# Designing a nanobody against an ArsR family regulator

The target is an ArsR family transcriptional regulator from Candidatus Thorarchaeota, possibly one domain of the full protein. The binder is a nanobody (VHH) of 115 residues.

Target sequence: MVIVGRWKVDSDTSDEPVYELIQLMSSLNDTRRAILLALAHIYPRSVSGVQLSRLIGYSGKSRSLYRGVISHLKENEMIQIDQLTPKLYAIRINNEHPLLTILVDLCKVHGKLSRKMYLKALEEE

Starting nanobody: QLQLVESGGGLVQAGGSMRLSCAASRNINLLYMGWHRQAPGKQRELVAKILLSEPTYADSVKGRFTISRDNTKNTVYLQMNSLKVEDTAVYYCAALDVIDGSDYWGQGTQVTVSS

The two are predicted to dock like this:
């Protein structure tokens, strides 16, 4: 999908960070985008890998493939993983990432209904 | 899928004002919304865009046009003041999904500014 081809403003550089976010997000597959979107909506809350897979509807797919996605997002500094105990990890969007902080801000301003839906889904485990 | 429907176009005398509306078929919360225009024989150009509450304008319309959005009504507006003959064009509402990069376009509404 070419973002720039039909939708561009040349006279104002203040939009460059959001264009870079769009390019980053569009370069990811559906699973990675869904993870980042869910984590952005619930920020600053953290979730386990199992909770996150539920939030994005990751069913019928390989557990090793899912772990590979999480590892890749961590390696690219898009998510933070905190080890709370030897057996428990907490996953959160990396709000210090210069582009993902824009996504978090968008979700705060425009995403209250979606945030409520995500939080409700976490309660229904 | 997102459908965009423009309204409010028509004929207006130079120096006059006109307000365009764009109704979206679903919420526009995470969409970059904008207005583009295409005059006869010219390429389509961006007129105004808005993300969050932050508008951006083409130099040719700064100070005369105002874009605004009402997310509760899934509607975007373009208030056009001090209209000039060179503003004559088909005006298109457009949306850009900031998550997947998809773009969506309305059918266009004609604005004709007579001298």
């Amino acid at each position: 999908m070419v973002i720039v081809g039909r939708w561009k403003v040349d006279s104002d550089t203040s939009d460059e960070p959001v264009y870079e976010l769009i390019q980053l997000m569009s370069s990811l597959n559906d699973t990675r985008r869904a993870i980042l979107l869910a984590l952005a909506h619930i920020y600053p809350r953290s979730v386990s890998g199992v909770q996150l897979s539920r939030l994005i509807g990751y069913s019928g797919k390989s557990r090793s493939l899912y772990r590979g996605v999480i590892s890749h997002l961590k390696e690219n500094e898009m998510i933070q993983i905190d080890q709370l105990t030897p057996k428990l990890y907490a996953i959160r969007i990396n709000n210090e990432h210069p582009l993902l902080t824009i996504l978090v801000d968008l979700c705060k301003v425009h995403g209250k209904l979606s945030r409520k839906m995500y939080l409700k889904a976490l309660e229904e485990e | 899928q997102l459908q965009l429907v423009e309204s409010g176009g028509g004929l207006v005398q130079a120096g006059g004002s006109m307000r365009l509306s764009c109704a979206a078929s679903r919420n526009i919360n995470l969409l970059y919304m904008g207005w583009h225009r295409q005059a006869p024989g010219k390429q389509r150009e961006l007129v105004a865009k808005i993300l969050l509450s932050e508008p951006t304008y083409a130099d040719s319309v700064k100070g005369r046009f105002t874009i605004s959005r009402d997310n509760t009504k899934n509607t975007v507006y373009l208030q056009m003041n001090s209209l000039k003959v060179e503003d004559t064009a088909v005006y298109y509402c457009a949306a850009l999904d900031v998550i997947d990069g998809s773009d969506y376009w309305g059918q266009g509404t004609q604005v004709t500014v007579s001298s």

The site is mostly helical. In the starting design, target W7 is surrounded by binder side chains, including Y32, K49 and L96. Target L106 and H110 meet the nanobody's CDR1 and CDR2 loops, while CDR3 reaches target I22, M25, R33 and L37. Numbering runs sequentially along each chain and follows no antibody scheme.

Each step makes one or two substitutions in the running best and is compared with it. All structures and outcomes are computed predictions, not measurements.

Step 1. Is the Y32M variant better, worse or a tie? Prediction: a tie. In CDR1, binder Y32 rests against target W7 and V18. Methionine keeps both contacts and also reaches target Y19, so a flexible hydrophobic chain seems able to stand in for the ring. It brings no advantage, and Y32 stays.

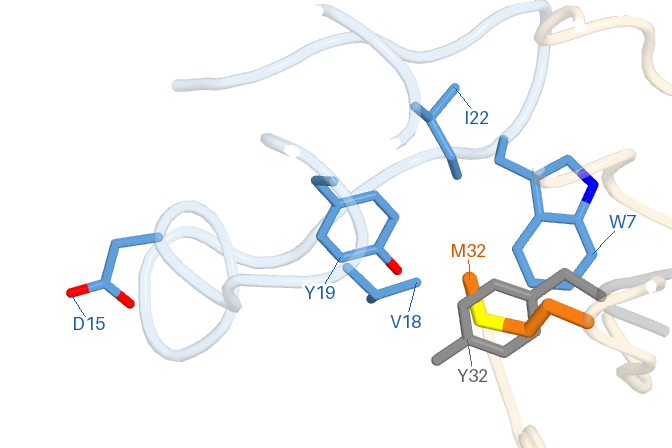
Y32M beside target W7, D15, V18, Y19 and I22, with the old side chain gray, the new one orange and target residues blue. In every panel, a dashed line is a polar contact in that particular model; the description keeps to bonds found in a majority of the models.

Step 2. True or false: K49Y makes the nanobody a weaker binder? Prediction: true, it becomes much weaker. Binder K49, in CDR2, lies against target W7 and hydrogen-bonds to target Y19. The variant cannot be placed reliably on the target. A rigid ring may be unable to copy lysine's combination of a slender stem and a charged tip.

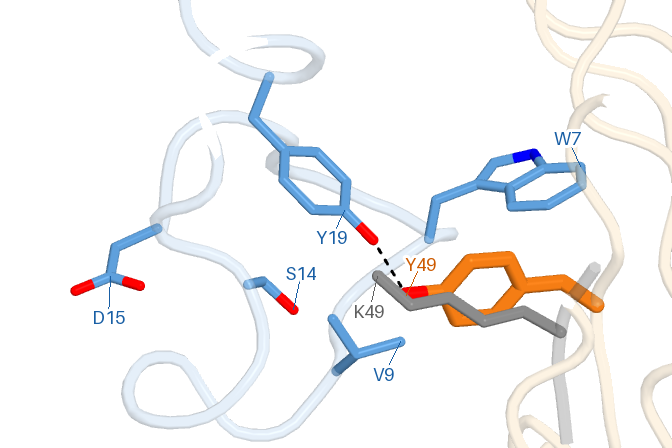
K49Y with target W7, V9, S14, D15 and Y19.

Step 3. How does Y32R affect binding? Prediction: very unfavourably. The modelled complex becomes too uncertain to show what arginine touches. Since tyrosine and methionine both suit this spot, a positive charge is probably unwelcome beside the hydrophobic target residues W7 and V18.

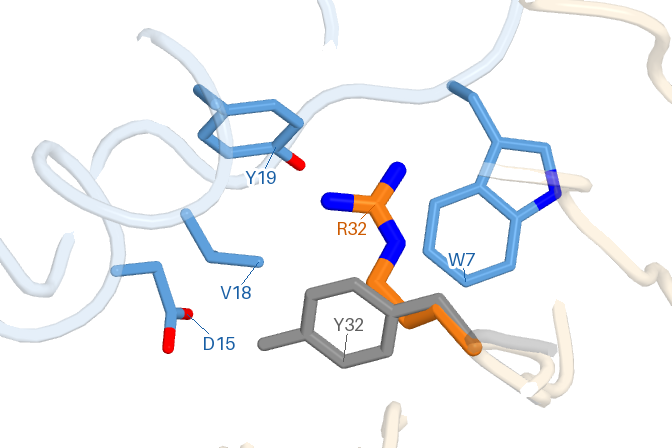
Y32R laid onto the earlier design's pose, near target W7, D15, V18 and Y19.

Step 4. Better, worse or a tie: where does I99V land? Prediction: better. In CDR3, isoleucine touches target M25, R33 and L37, whereas valine, one carbon smaller, touches only R33. The smaller side chain may let the loop settle more easily, but the contacts do not explain the gain. I99V joins the running best.

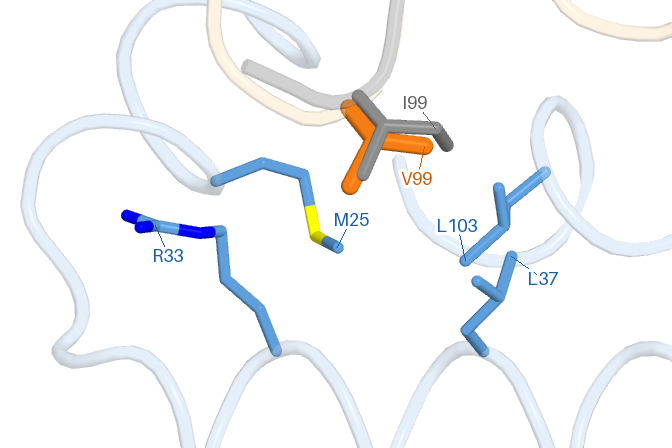
I99V with target M25, R33, L37 and L103.

Step 5. True or false: N29D and L51F together weaken binding? Prediction: true, it becomes weaker. In CDR1, aspartate still touches target H110 but loses asparagine's hydrogen bond to its backbone. In CDR2, phenylalanine meets target V18 and L106 as leucine does. Binder Y32 and K49 switch from target E16 to D15, and binder L52 leaves target V109. The lost hydrogen bond is a plausible cost, though either substitution could be responsible.

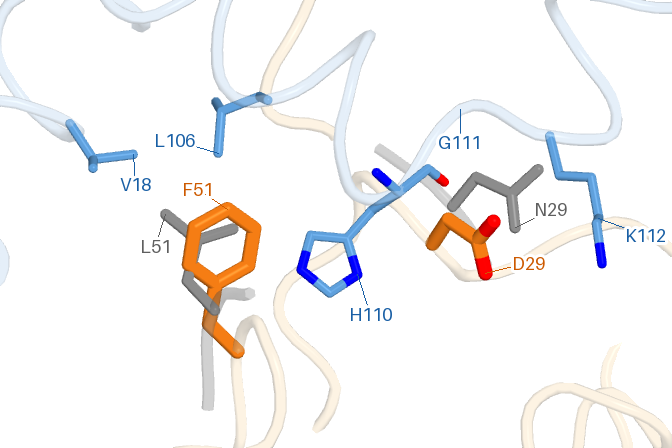
N29D and L51F with target V18, L106, H110, G111 and K112.

Step 6. What is the effect of D103L on binding? Prediction: strongly unfavourable. Binder D103, in CDR3, touches target I3 and forms a salt bridge with target R6. With leucine, no dependable binding arrangement emerges. Leucine cannot pair with the arginine's charge, which may be part of the reason.

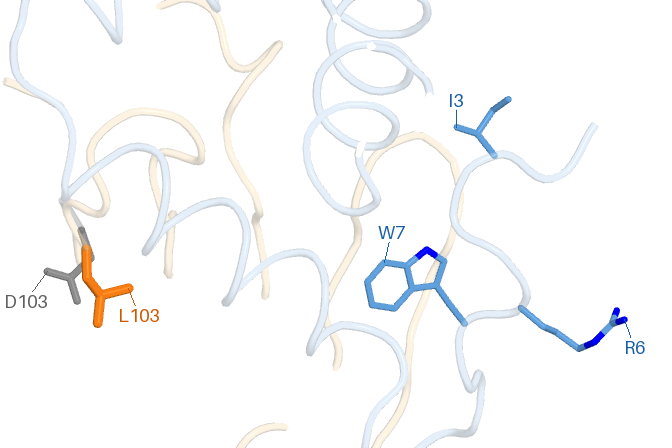
D103L with target I3, R6 and W7.

Step 7. Is L51F with D103E better, worse or a tie? Prediction: a tie. Glutamate keeps the salt bridge to target R6 and trades the I3 contact for a hydrogen bond to target W7. Binder F51 retains target V18 and L106. Elsewhere, binder Y32 and K49 engage target D15, while binder N29 and L30 let go of target H110 and L106. Gains and losses may cancel, and neither substitution is kept.

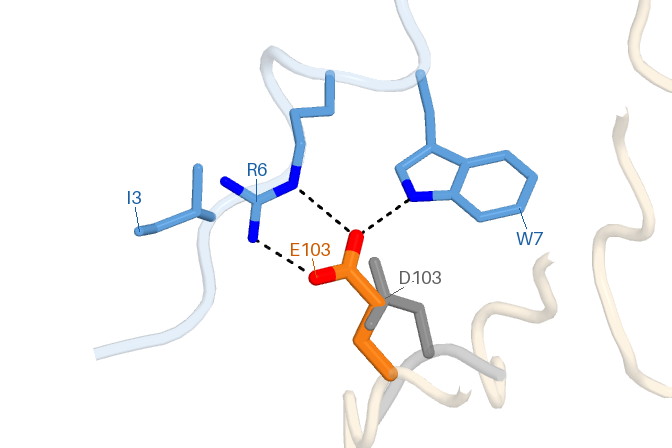
D103E with target I3, R6 and W7.

Step 8. True or false: L52Y with A95M makes a weaker binder? Prediction: true, and by a wide margin. Binder L52, in CDR2, sits against target L106 and V109, while A95, in CDR3, only grazes target W7. The variant has no trustworthy docked position. Both side chains grow, so crowding is plausible, but their effects cannot be separated.

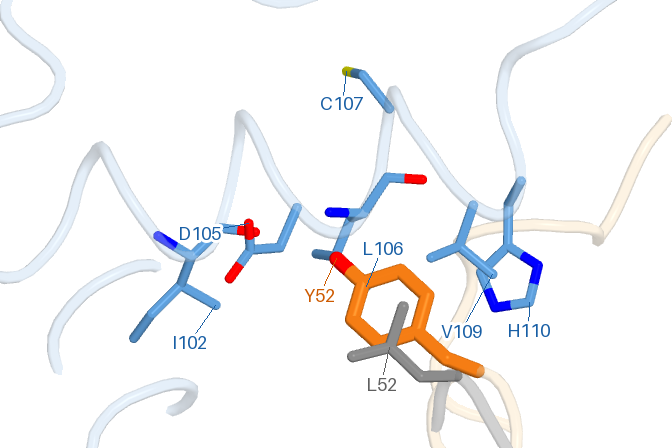
L52Y laid onto the earlier design's pose, near target I102, D105, L106, C107, V109 and H110.

Step 9. How does binding respond to D103W? Prediction: very unfavourably. As with leucine, the nanobody's placement becomes uncertain. Tryptophan removes the charge that pairs with target R6 and puts a bulky double ring where aspartate meets target I3. Either change could contribute.

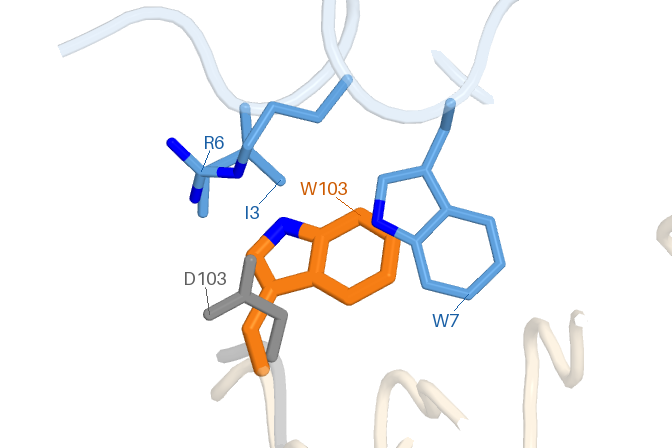
D103W laid onto the earlier design's pose, near target I3, R6 and W7.

Step 10. Which tag fits A58I with D100T: better, worse or tie? Prediction: far better. Before and after, binder position 58 in CDR2 only brushes target V9, and position 100 in CDR3 only brushes target S26 and R33. The changes appear elsewhere: binder Y32 and K49 move their hydrogen bond and salt bridge from target E16 to D15, and the backbone of binder L51 gains a hydrogen bond to target H110. The benefit looks indirect and cannot be assigned to either substitution. Both join I99V in the running best.

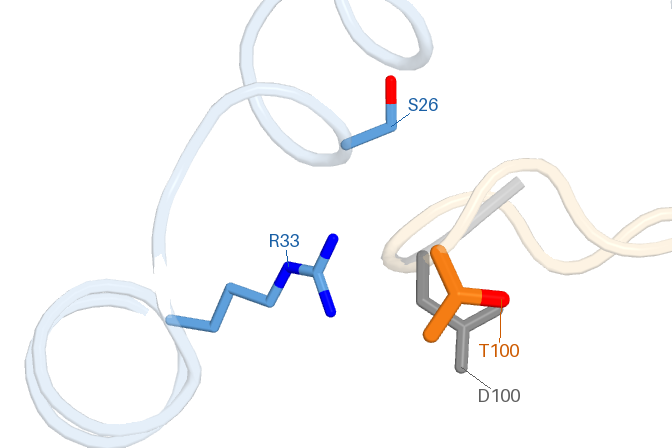
D100T with target S26 and R33.

Step 11. True or false: L96F with G101N weakens binding? Prediction: true, severely. In CDR3, L96 nestles against target V4, W7 and I22, while G101 skims target M1, I3, I22 and S26. The variant yields no convincing complex. Phenylalanine may overfill the space, or the loop may need glycine's flexibility.

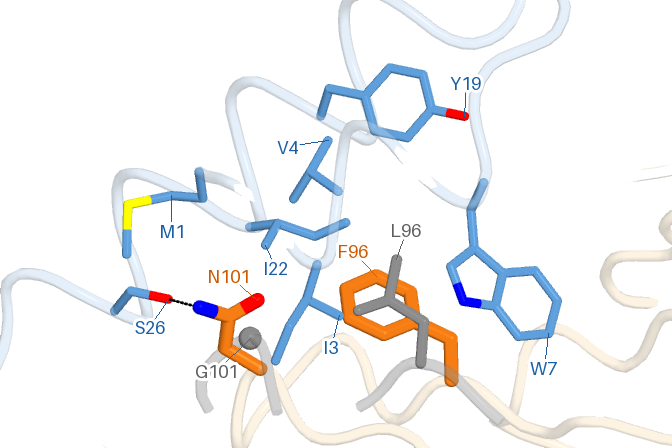
L96F and G101N with target M1, I3, V4, W7, Y19, I22 and S26.

Step 12. What does A94G do to binding? Prediction: the effect is neutral. Removing this CDR3 methyl group leaves only a faint contact with target W7, and binder K49 also stops packing there. In possible compensation, framework W105 meets target W7 and framework H36 hydrogen-bonds to the backbone of target R6. The running best keeps A94.

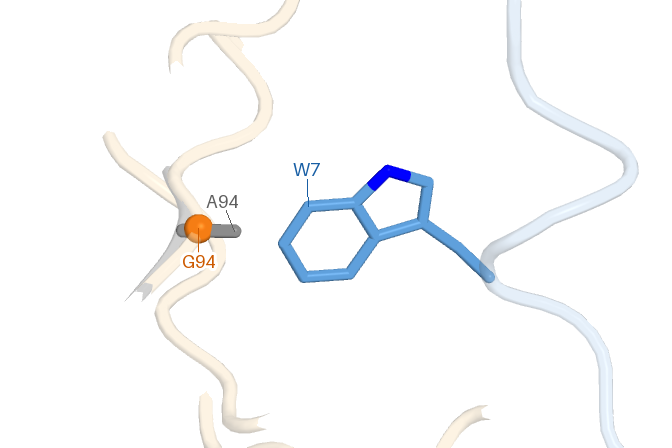
A94G with target W7.

Step 13. Is the L30A variant better, worse or a tie? Prediction: far worse. Binder L30, in CDR1, makes a hydrophobic contact with target L106. With alanine, the binding geometry is left unresolved. A lone methyl group is probably too short to keep that contact or support the loop.

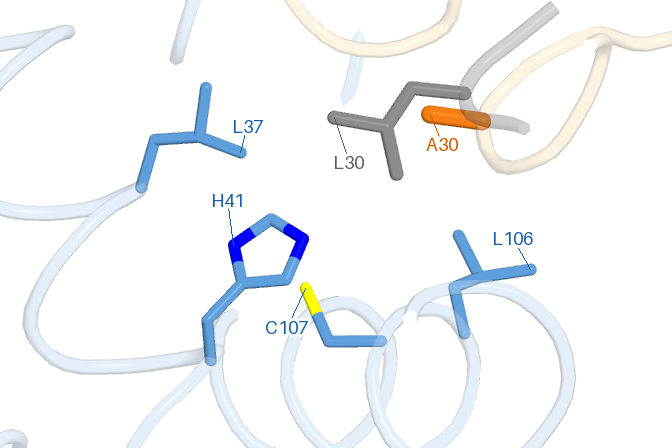
L30A with target L37, H41, L106 and C107.

Step 14. True or false: L30I makes the nanobody bind more weakly? Prediction: true, much more weakly. Isoleucine still reaches target L106, and binder Y32 gains contact with target W7. However, target H110 loses its hydrogen bond to the binder's L51 backbone and its packing against framework R69 and N71. Branching closer to the backbone may shift the neighbours, which suggests that shape matters here as well as hydrophobicity.

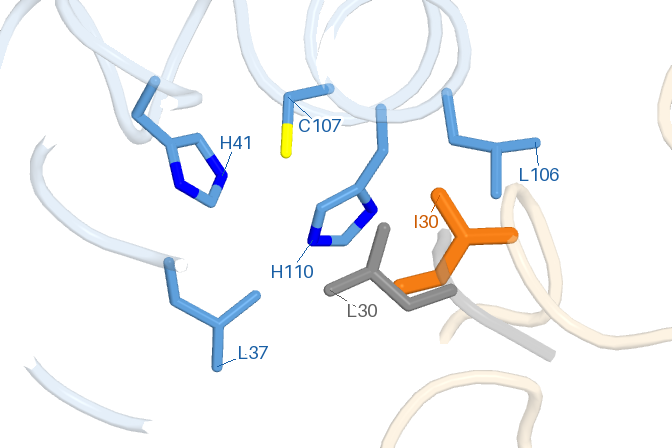
L30I with target L37, H41, L106, C107 and H110.

Step 15. What effect does V98W have on binding? Prediction: a strongly unfavourable one. Binder V98, in CDR3, fits among target L21, I22 and L106. The tryptophan variant cannot be positioned with confidence. A hydrophobic patch that suits a compact valine probably lacks room for so large a side chain.

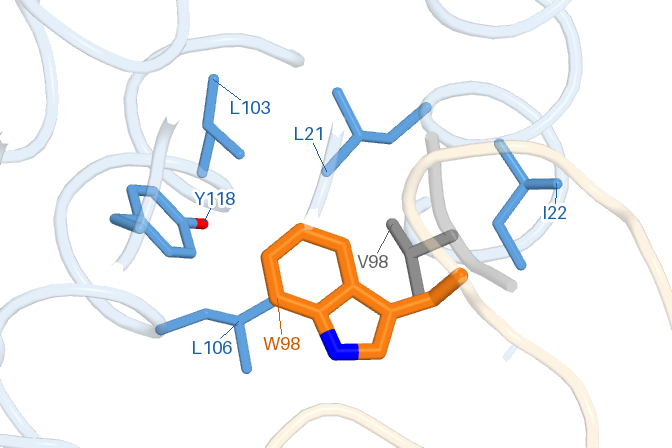
V98W with target L21, I22, L103, L106 and Y118.

Step 16. Does N29T come out better, worse or tied? Prediction: far worse. Threonine touches target V109 and H110 but lacks asparagine's hydrogen bond to the H110 backbone. That histidine also loses hydrogen bonds with binder L51 and N71 and contact with binder R69. New packing by binder L30 on H110, and Y32 on target W7, does not make up the difference. Asparagine appears to help organise this polar network.

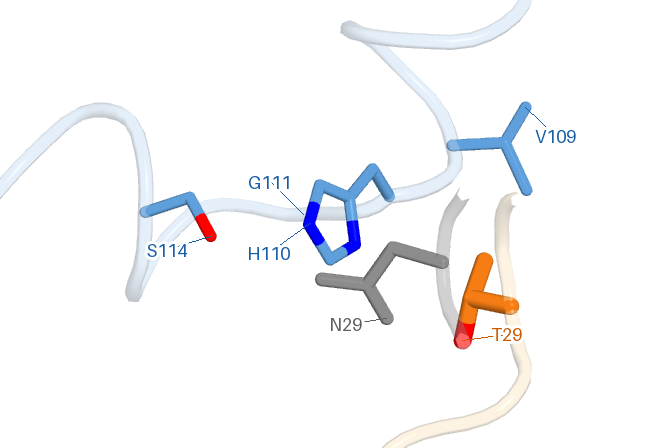
N29T with target V109, H110, G111 and S114.

Step 17. True or false: D103Y makes a weaker binder? Prediction: false, binding hardly shifts. In the current running best, D103 touches target I3 but no longer bridges to target R6. Tyrosine keeps the I3 contact, and binder Y32 gains one with target W7. Having no salt bridge to lose may explain why tyrosine fares differently from leucine and tryptophan, though the side chains themselves also differ. D103 stays.

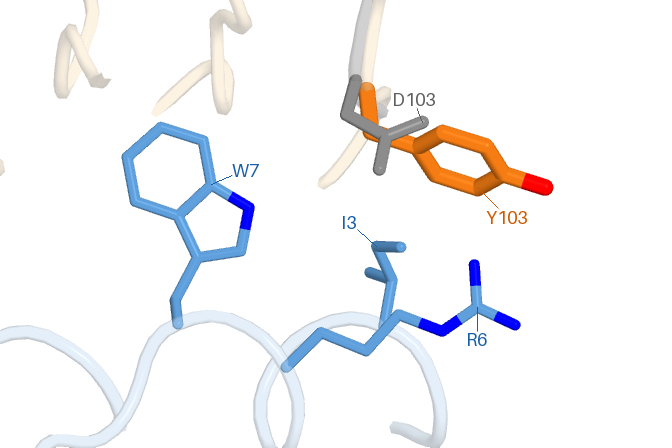
D103Y with target I3, R6 and W7.

Step 18. How does L51F on its own affect binding? Prediction: very unfavourably. Phenylalanine still meets target V18 and L106, but its backbone no longer hydrogen-bonds to target H110. Binder R69 and N71 stop packing against H110, and binder L96 leaves target V4. The milder results in steps 5 and 7 come from a design without that backbone bond, so the ring may cost more once it has formed, although both steps also include a second substitution.

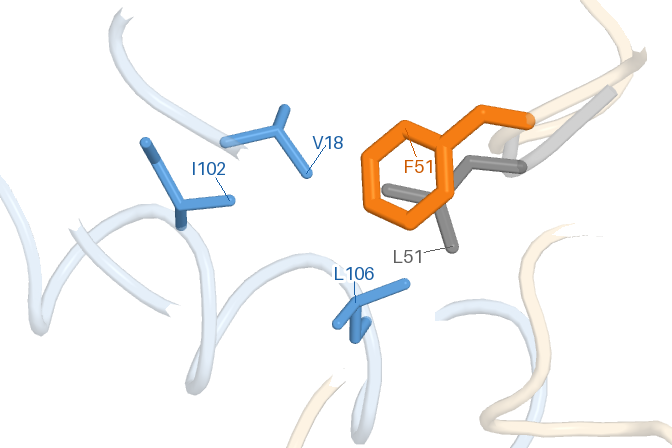
L51F with target V18, I102 and L106.

The best design overall comes from step 10 and carries A58I, I99V and D100T. It is predicted to be far better than the starting nanobody, with a confidently modelled interface.

Final nanobody: QLQLVESGGGLVQAGGSMRLSCAASRNINLLYMGWHRQAPGKQRELVAKILLSEPTYIDSVKGRFTISRDNTKNTVYLQMNSLKVEDTAVYYCAALDVVTGSDYWGQGTQVTVSS

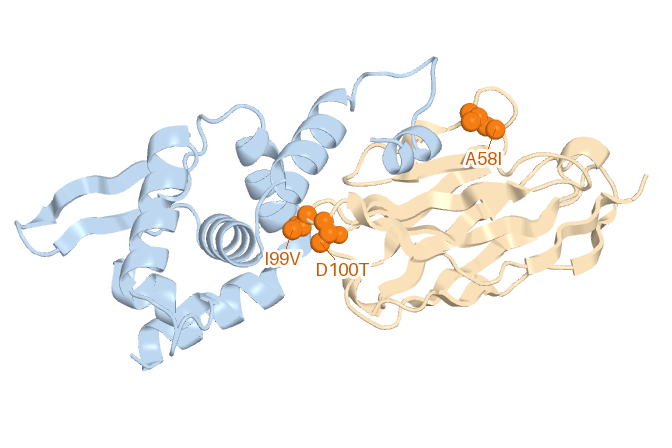
The final complex, with the target pale blue, the binder pale orange and the side chains that differ from the start as orange spheres.

What does this target want from a binder? The predictions favour closely fitted aliphatic side chains on its hydrophobic surface. Binder L30, L51, L52 and V98 gather around target L106, while binder L96 covers target V4, W7 and I22. Leucine is preferred to alanine or isoleucine at position 30. Aromatic rings are best avoided at 51 and 98, and perhaps at 52 and 96, where the evidence comes only from paired substitutions.

The predictions also favour two polar anchors. At one, binder K49 lies along target W7 and bonds to target D15 and Y19, with Y32 also bonding to D15. Tyrosine at 49 and arginine at 32 fare badly, while methionine at 32 is tolerated in the starting design. At the other, binder N29, N71 and the L51 backbone hydrogen-bond to target H110, and even modest substitutions that disturb this network bring large predicted losses.

Elsewhere, the predictions favour valine at binder position 99, and isoleucine at 58 together with threonine at 100 on the rim of the interface. Position 103 appears to need an acidic side chain while it pairs with target R6, and accepts tyrosine in a design where it does not. Overall, they favour preserving the fitted core and looking for gains at its edges.